Biochemist: What is the target, and where does the binder sit?

Structural biologist: It is 4-oxalocrotonate tautomerase from Marinobacter. The site is a mostly helical surface mixing charged and nonpolar side chains. All structures and outcomes here come from comparing computed models, not from measurement.

Biochemist: The target sequence is: MPVVKFHVSGLRQPDSVVETFLIRASEIYARILECPLDRVRAFYVPHEDNAVATSGQVPGPHSVFFEFIVLEGRSLEQRQKIAREFSELIERVLEVDVDVVRGRCIRVEPEDWCIGGVFASELRKSEIEQRKNPGRR

The starting 64-residue minibinder, our current lead, is: GPLTPEQQWFKNHEIMFDYVDEFLRLKRKGAPAGDFEDLAAAARAELPEEAFQAFLERSRKLAQ

Co-folded model of the target and the binder:
């Protein structure tokens, strides 16, 4: 279920650096969510320099915008920790100034998340019903 | 409390990736071969076998 996209502005990193980044991002994500690593998808989405405006400039400084999905019910602490650790990883591995890194968490209800043609609410119906929680932020 | 096997695996990999970070730093600054040998020796001494082999695999790919 956890899926993240990293939109990267004009940055030309070697394939091995991108692979290392994505593998490490996947492990961070799975560790913080305490979910199996095989549930994680991480995408690197490069954009040409002239296709991104950063700080009102084209081309601007190299930047990253990321969006990561979690199922509704994940704590605020977990969601913020993921975003912080992704930002730190981007700065260290991709050599992007953290001041131009942006990210957001997208919370998704299980009935809206499709896994292999079946919704998460149906795959885990008994477990989800047993865990009826008040809303979480 | 004691870590589960999965938690221990993630901890070992976090440490392993600290060594990968250092490998990248050395590569980007054009460090001499001795620095890479010292790094590998430190990684071998600290990491359990599976994580050390993961470090070597990442380092080989990054060196290409």
């Amino acid at each position: 279920m956890p899926v993240v996209k990293f939109h990267v502005s004009g940055l030309r990193q070697p394939d091995s650096v991108v692979e290392t980044f994505l593998i490490r991002a996947s492990e961070i994500y799975a560790r913080i969510l305490e979910c199996p690593l095989d549930r994680v998808r991480a995408f690197y989405v490069p954009h040409e320099d002239n296709a991104v405006a950063t700080s009102g400039q084209v081309p601007g400084p190299h930047s990253v915008f990321f969006e990561f999905i979690v199922l509704e019910g994940r704590s605020l602490e977990q969601r913020q920790k993921i975003a912080r650790e992704f930002s730190e990883l981007i700065e260290r591995v991709l050599e992007v100034d953290v001041d131009v890194v942006r990210g957001r968490c997208i919370r998704v209800e299980p009935e809206d998340w499709c896994i292999g043609g079946v919704f998460a609410s149906e795959l885990r119906k008994s477990e989800i019903e047993q865990r009826k929680n008040p809303g979480r932020r | 409390g004691p870590l589960t096997p999965e938690q221990q695996w993630f901890k070992n990999h976090e440490i392993m990736f600290d060594y990968v970070d250092e490998f990248l730093r050395l590569k980007r600054k054009g460090a001499p071969a001795g620095d890479f040998e010292d790094l590998a020796a430190a990684a071998r001494a600290e990491l359990p076998e599976e994580a050390f082999q993961a470090f070597l695999e990442r380092s080989r790919k990054l060196a290409q």

The first trial swaps binder histidine 13 to tyrosine. His13, in helix 1, rests against and hydrogen-bonds to target Glu27. Does this loosen the hold?

Structural biologist: Yes, the predicted hold is greatly reduced, with no reliable placement of the binder. Tyrosine can never be positively charged, so it may suit this acidic partner poorly.

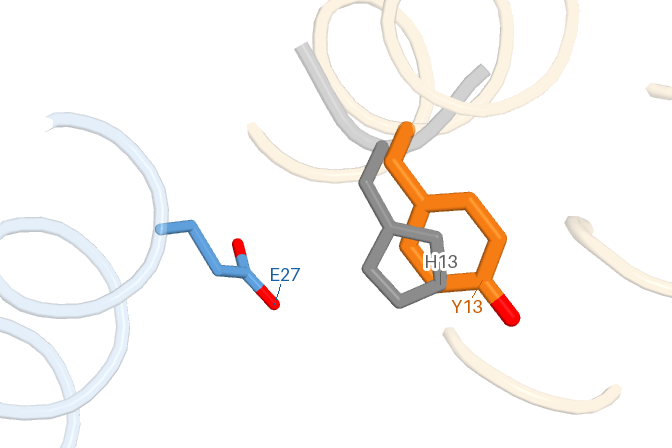
Histidine 13 to tyrosine beside target Glu27, with the old side chain gray, the new one orange and the target's residues blue. Only one of the repeated predictions is pictured each time, with dashes for its possible hydrogen bonds; some don't hold up in repeat predictions, and the text doesn't count them.

Biochemist: Next come phenylalanine 10 to leucine and aspartate 21 to serine. Phe10 lies against target Glu27, Ala30 and Arg31; Asp21 forms salt bridges with target Arg24 and Arg92. Is the interaction weakened?

Structural biologist: Yes, it is predicted to weaken sharply, and the pose is uncertain. Losing either the ring or the charge could be responsible.

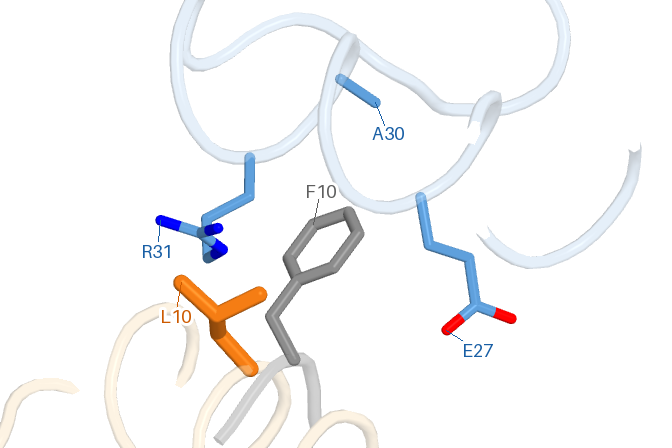
Phenylalanine 10 to leucine, overlaid on the lead's pose, near target Glu27, Ala30 and Arg31.

Biochemist: Do aspartate 18 to glutamate and arginine 58 to tryptophan make the binder stickier? Asp18 pairs with target Arg24, while Arg58, in helix 3, hydrogen-bonds to target Thr20.

Structural biologist: No, it is modelled as far less sticky. No dependable arrangement emerges, and this trial cannot separate the swaps.

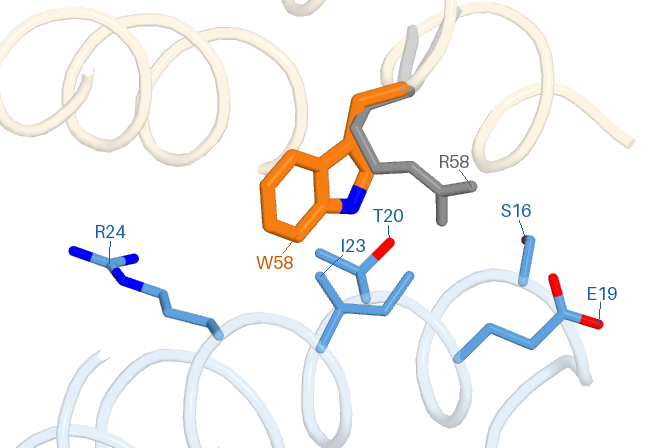
Arginine 58 to tryptophan, overlaid on the lead's pose, near target Glu19, Thr20 and Ile23.

Biochemist: Gain, loss or no change from arginine 58 to tryptophan alone, replacing that partner of target Thr20?

Structural biologist: A large predicted loss, again without a trustworthy pose, so this swap is damaging by itself. A rigid ring probably cannot mimic arginine's flexible, charged reach.

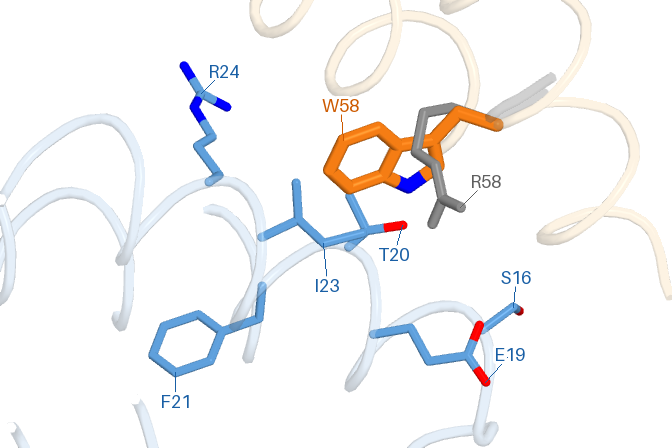
Arginine 58 to tryptophan alone, overlaid on the lead's pose, near target Glu19, Thr20 and Arg24.

Biochemist: Evaluate arginine 58 to histidine, at the same contact with target Thr20.

Structural biologist: Predicted affinity falls steeply. His58 leans on target Ile23, and the hydrogen bond to Thr20 is gone. Histidine may be too short to keep it.

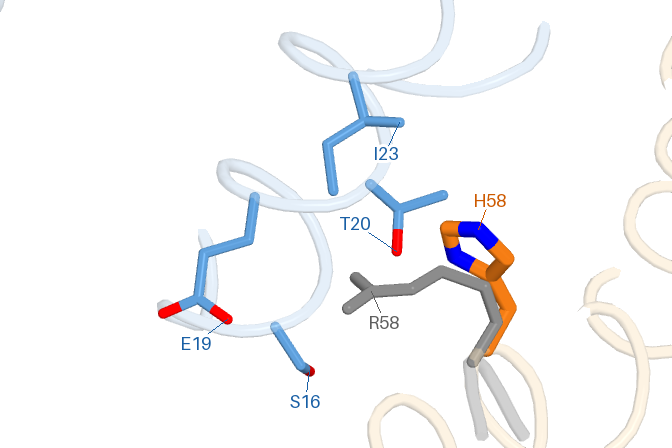
Arginine 58 to histidine near target Thr20 and Ile23.

Biochemist: Suppose we swap arginine 28 to histidine and lysine 61 to leucine. Arg28 hydrogen-bonds to the backbone of target Val93 and lies against target Glu95 in a salt bridge. Lys61's backbone hydrogen-bonds to target Ser16. What happens?

Structural biologist: Binding is expected to weaken greatly, and the new contacts are uncertain. Losing Arg28's polar network is a plausible cause, though either swap could contribute.

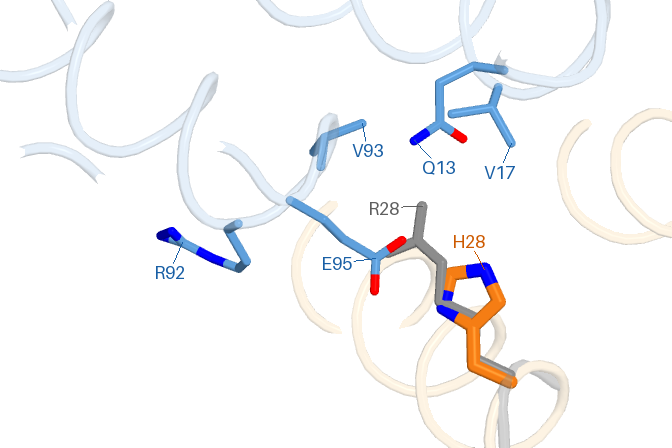
Arginine 28 to histidine, overlaid on the lead's pose, near target Arg92, Val93 and Glu95.

Biochemist: Binder Phe17 rests on target Arg24. Does phenylalanine 17 to proline reduce the hold?

Structural biologist: Yes, the computed hold is much poorer, with no settled position for the binder. Proline removes the aromatic surface and lacks a backbone amide hydrogen, so it probably disturbs helix 1 too.

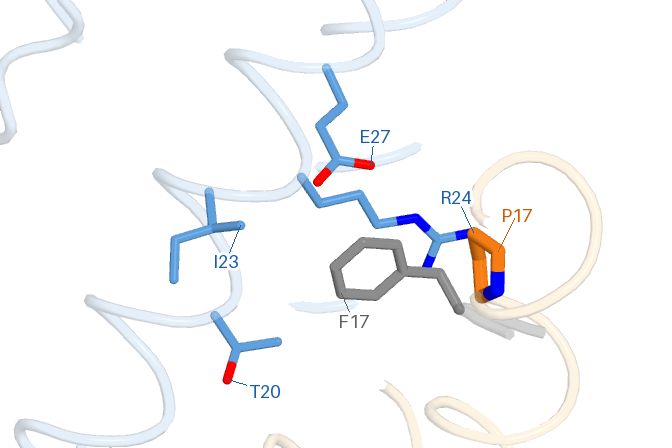
Phenylalanine 17 to proline, overlaid on the lead's pose, near target Ile23, Arg24 and Glu27.

Biochemist: Does phenylalanine 10 to aspartate weaken the interaction? That ring covers target Glu27, Ala30 and Arg31.

Structural biologist: Yes, the predicted interaction is far weaker and its geometry unreliable. Aspartate might seem a partner for Arg31, but it offers little nonpolar surface and may repel Glu27.

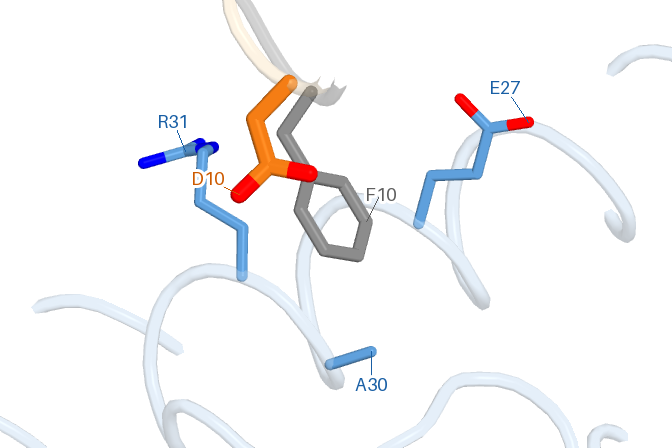
Phenylalanine 10 to aspartate, overlaid on the lead's pose, near target Glu27, Ala30 and Arg31.

Biochemist: Do leucine 24 to isoleucine and leucine 62 to asparagine make the binder stickier? Its Leu24 only grazes target Val17, while Leu62 nestles against target Ser16 and Val17.

Structural biologist: No, much less sticky in the prediction. Ile24 makes no consistent contact, and Asn62 hydrogen-bonds to Ser16. Binder Lys61 gains a salt bridge with target Glu19, but binder Arg28 loses its bond to target Val93 and its packing against Glu95. The new polar contacts apparently cannot offset the losses, though neither swap is isolated.

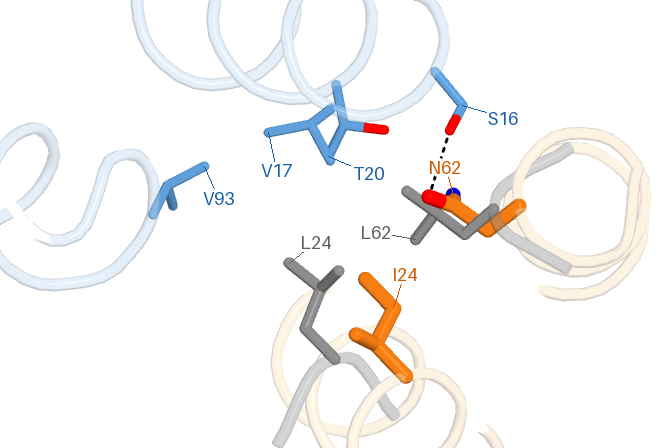
Leucine 24 to isoleucine and leucine 62 to asparagine near target Ser16, Val17, Thr20 and Val93.

Biochemist: Binder Trp9 presses against target Glu27 and Leu37. Gain, loss or no change from tryptophan 9 to histidine?

Structural biologist: A large computed loss. His9 merely brushes Glu27 and no longer meets Leu37, suggesting that the smaller ring cannot span this patch.

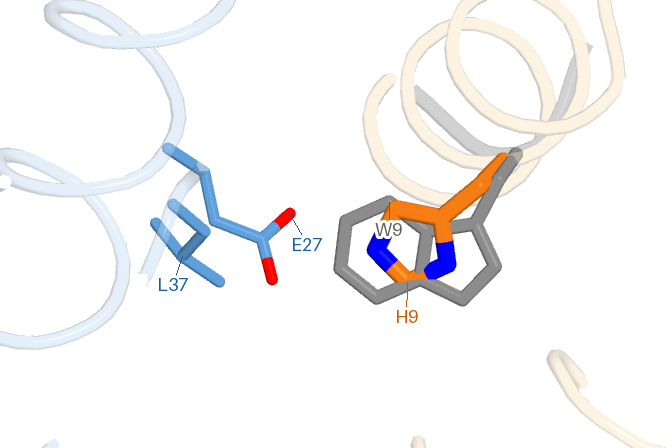
Tryptophan 9 to histidine near target Glu27 and Leu37.

Biochemist: How does lysine 61 to arginine affect affinity? Lys61 meets target Ser16 through its own backbone.

Structural biologist: Predicted affinity decreases. Arg61 keeps that hydrogen bond and adds a salt bridge with target Glu19, so the contacts do not explain the decline.

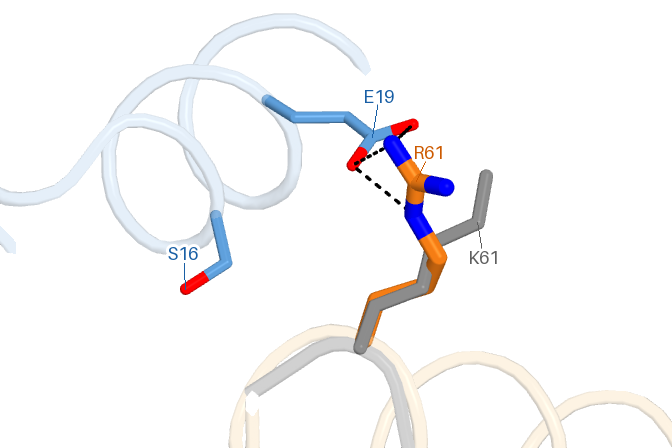
Lysine 61 to arginine near target Ser16 and Glu19.

Biochemist: Suppose we combine tryptophan 9 to serine with aspartate 18 to glutamine. Trp9 touches target Glu27 and Leu37, and Asp18 pairs with target Arg24. What follows?

Structural biologist: Binding is expected to be far weaker, with no convincing pose. Both a broad ring and a negative charge disappear, and either might matter.

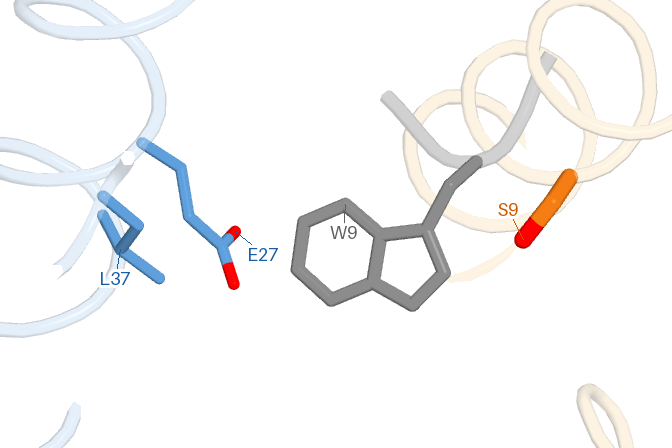
Tryptophan 9 to serine near target Glu27 and Leu37.

Biochemist: Do phenylalanine 17 to tyrosine and leucine 62 to threonine loosen the hold? Phe17 contacts target Arg24, and Leu62 contacts target Ser16 and Val17.

Structural biologist: Yes, the modelled hold drops sharply, leaving the placement in doubt. Tyrosine's hydroxyl may fit badly, or threonine may cover too little of Val17; this trial cannot say which.

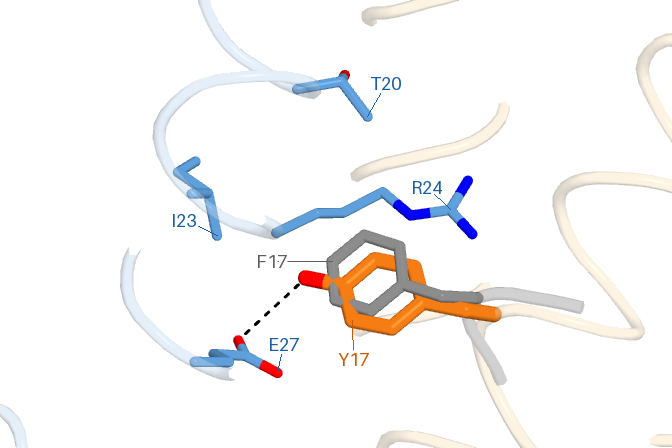
Phenylalanine 17 to tyrosine near target Ile23, Arg24 and Glu27.

Biochemist: Does phenylalanine 17 to glutamate, replacing the ring against target Arg24, weaken the interaction?

Structural biologist: Yes, severely in the prediction, and no clear binding mode remains. Glutamate could in principle pair with Arg24, but it probably sacrifices packing and brings like charge near target Glu27.

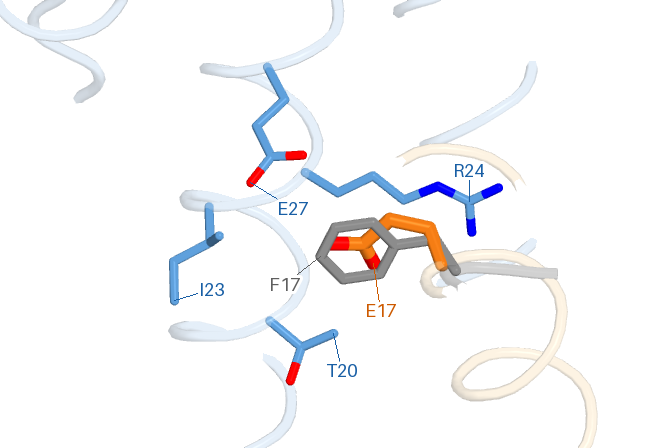
Phenylalanine 17 to glutamate, overlaid on the lead's pose, near target Ile23, Arg24 and Glu27.

Biochemist: Does arginine 28 to alanine make the binder stickier? Arg28 engages target Glu95 and the Val93 backbone.

Structural biologist: No, it is predicted to be far less sticky, and cannot be placed reliably. Alanine has neither the reach nor the charge for those contacts, which suggests Arg28 anchors this end of the helix.

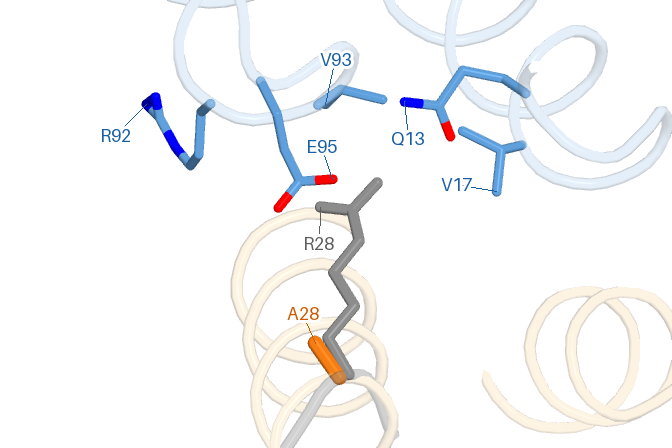
Arginine 28 to alanine, overlaid on the lead's pose, near target Arg92, Val93 and Glu95.

Biochemist: Gain, loss or no change from phenylalanine 17 to tryptophan with serine 59 to alanine? Phe17 sits on target Arg24, while binder Ser59 has no lasting target contact.

Structural biologist: A predicted gain, and both swaps carry forward into the current lead. Trp17 spreads across target Ile23, Arg24 and Glu27 and hydrogen-bonds to Glu27. The broader ring with its NH donor is a likely reason. Ala59 stays off the target but might stabilize helix 3, so the credit cannot be assigned.

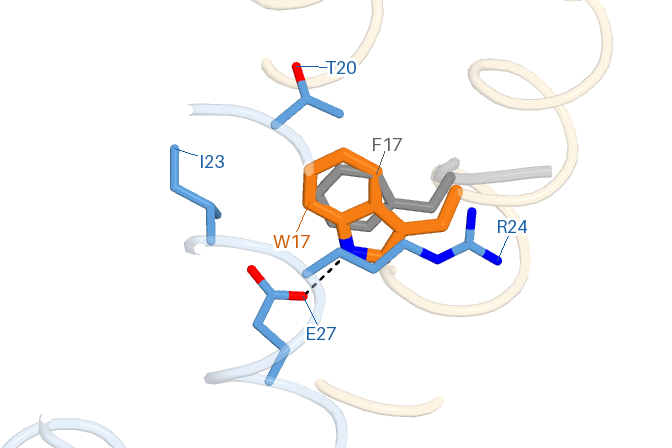
Phenylalanine 17 to tryptophan near target Ile23, Arg24 and Glu27.

Biochemist: Evaluate histidine 13 to arginine in this new lead, where His13 still touches and hydrogen-bonds to target Glu27.

Structural biologist: Predicted affinity increases, and the swap is kept. Arg13 lies against Glu27 and forms a salt bridge with it, so a dependable positive charge probably suits this spot. The backbone hydrogen bond from binder Lys61 to target Ser16, absent in the preceding lead, also returns.

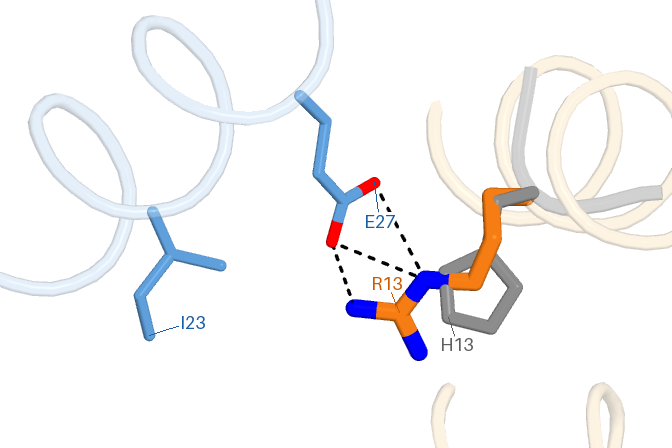
Histidine 13 to arginine near target Ile23 and Glu27.

Biochemist: Which design is best overall?

Structural biologist: The one carrying Arg13, Trp17 and Ala59. It is predicted to bind far better than the start, with a confidently modelled interface. Its sequence is: GPLTPEQQWFKNREIMWDYVDEFLRLKRKGAPAGDFEDLAAAARAELPEEAFQAFLERARKLAQ

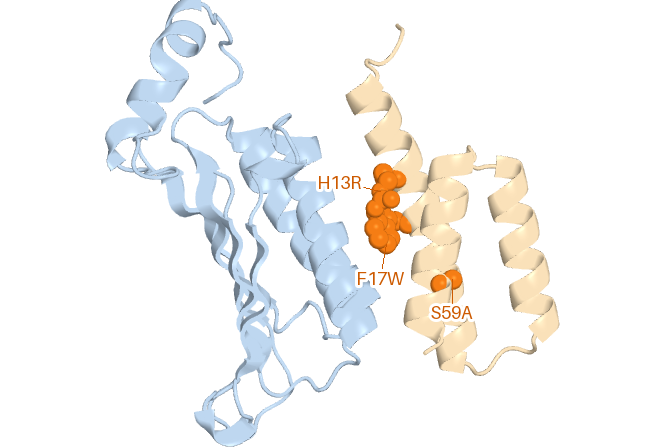
The final complex, with the target pale blue, the binder pale orange and side chains that differ from the start as orange spheres.

Biochemist: What does this target want from a binder?

Structural biologist: The predictions favor aromatic packing bordered by matched charges. On binder helix 1, that means Trp9 reaching target Leu37, Phe10 over target Ala30 and Arg31, and Trp17 across target Ile23 and Arg24. These rings all meet target Glu27, which pairs with binder Arg13.

Binder Glu14 complements target Arg31, and binder Asp21 complements target Arg24 and Arg92, though neither is tested alone. Long, positive side chains are favored at binder Arg28, which finally engages target Glu95 and the Arg92 and Val93 backbones, and at binder Arg58, which reaches target Glu19 and Thr20. Binder Leu62 supplies nonpolar cover for target Val17.

The predictions disfavor smaller residues at binder position 9, acids at 10 or 17, proline at 17, tyrosine at 13, alanine at 28, and tryptophan or histidine at 58. They also caution, through Arg61, that an extra salt bridge need not improve a design.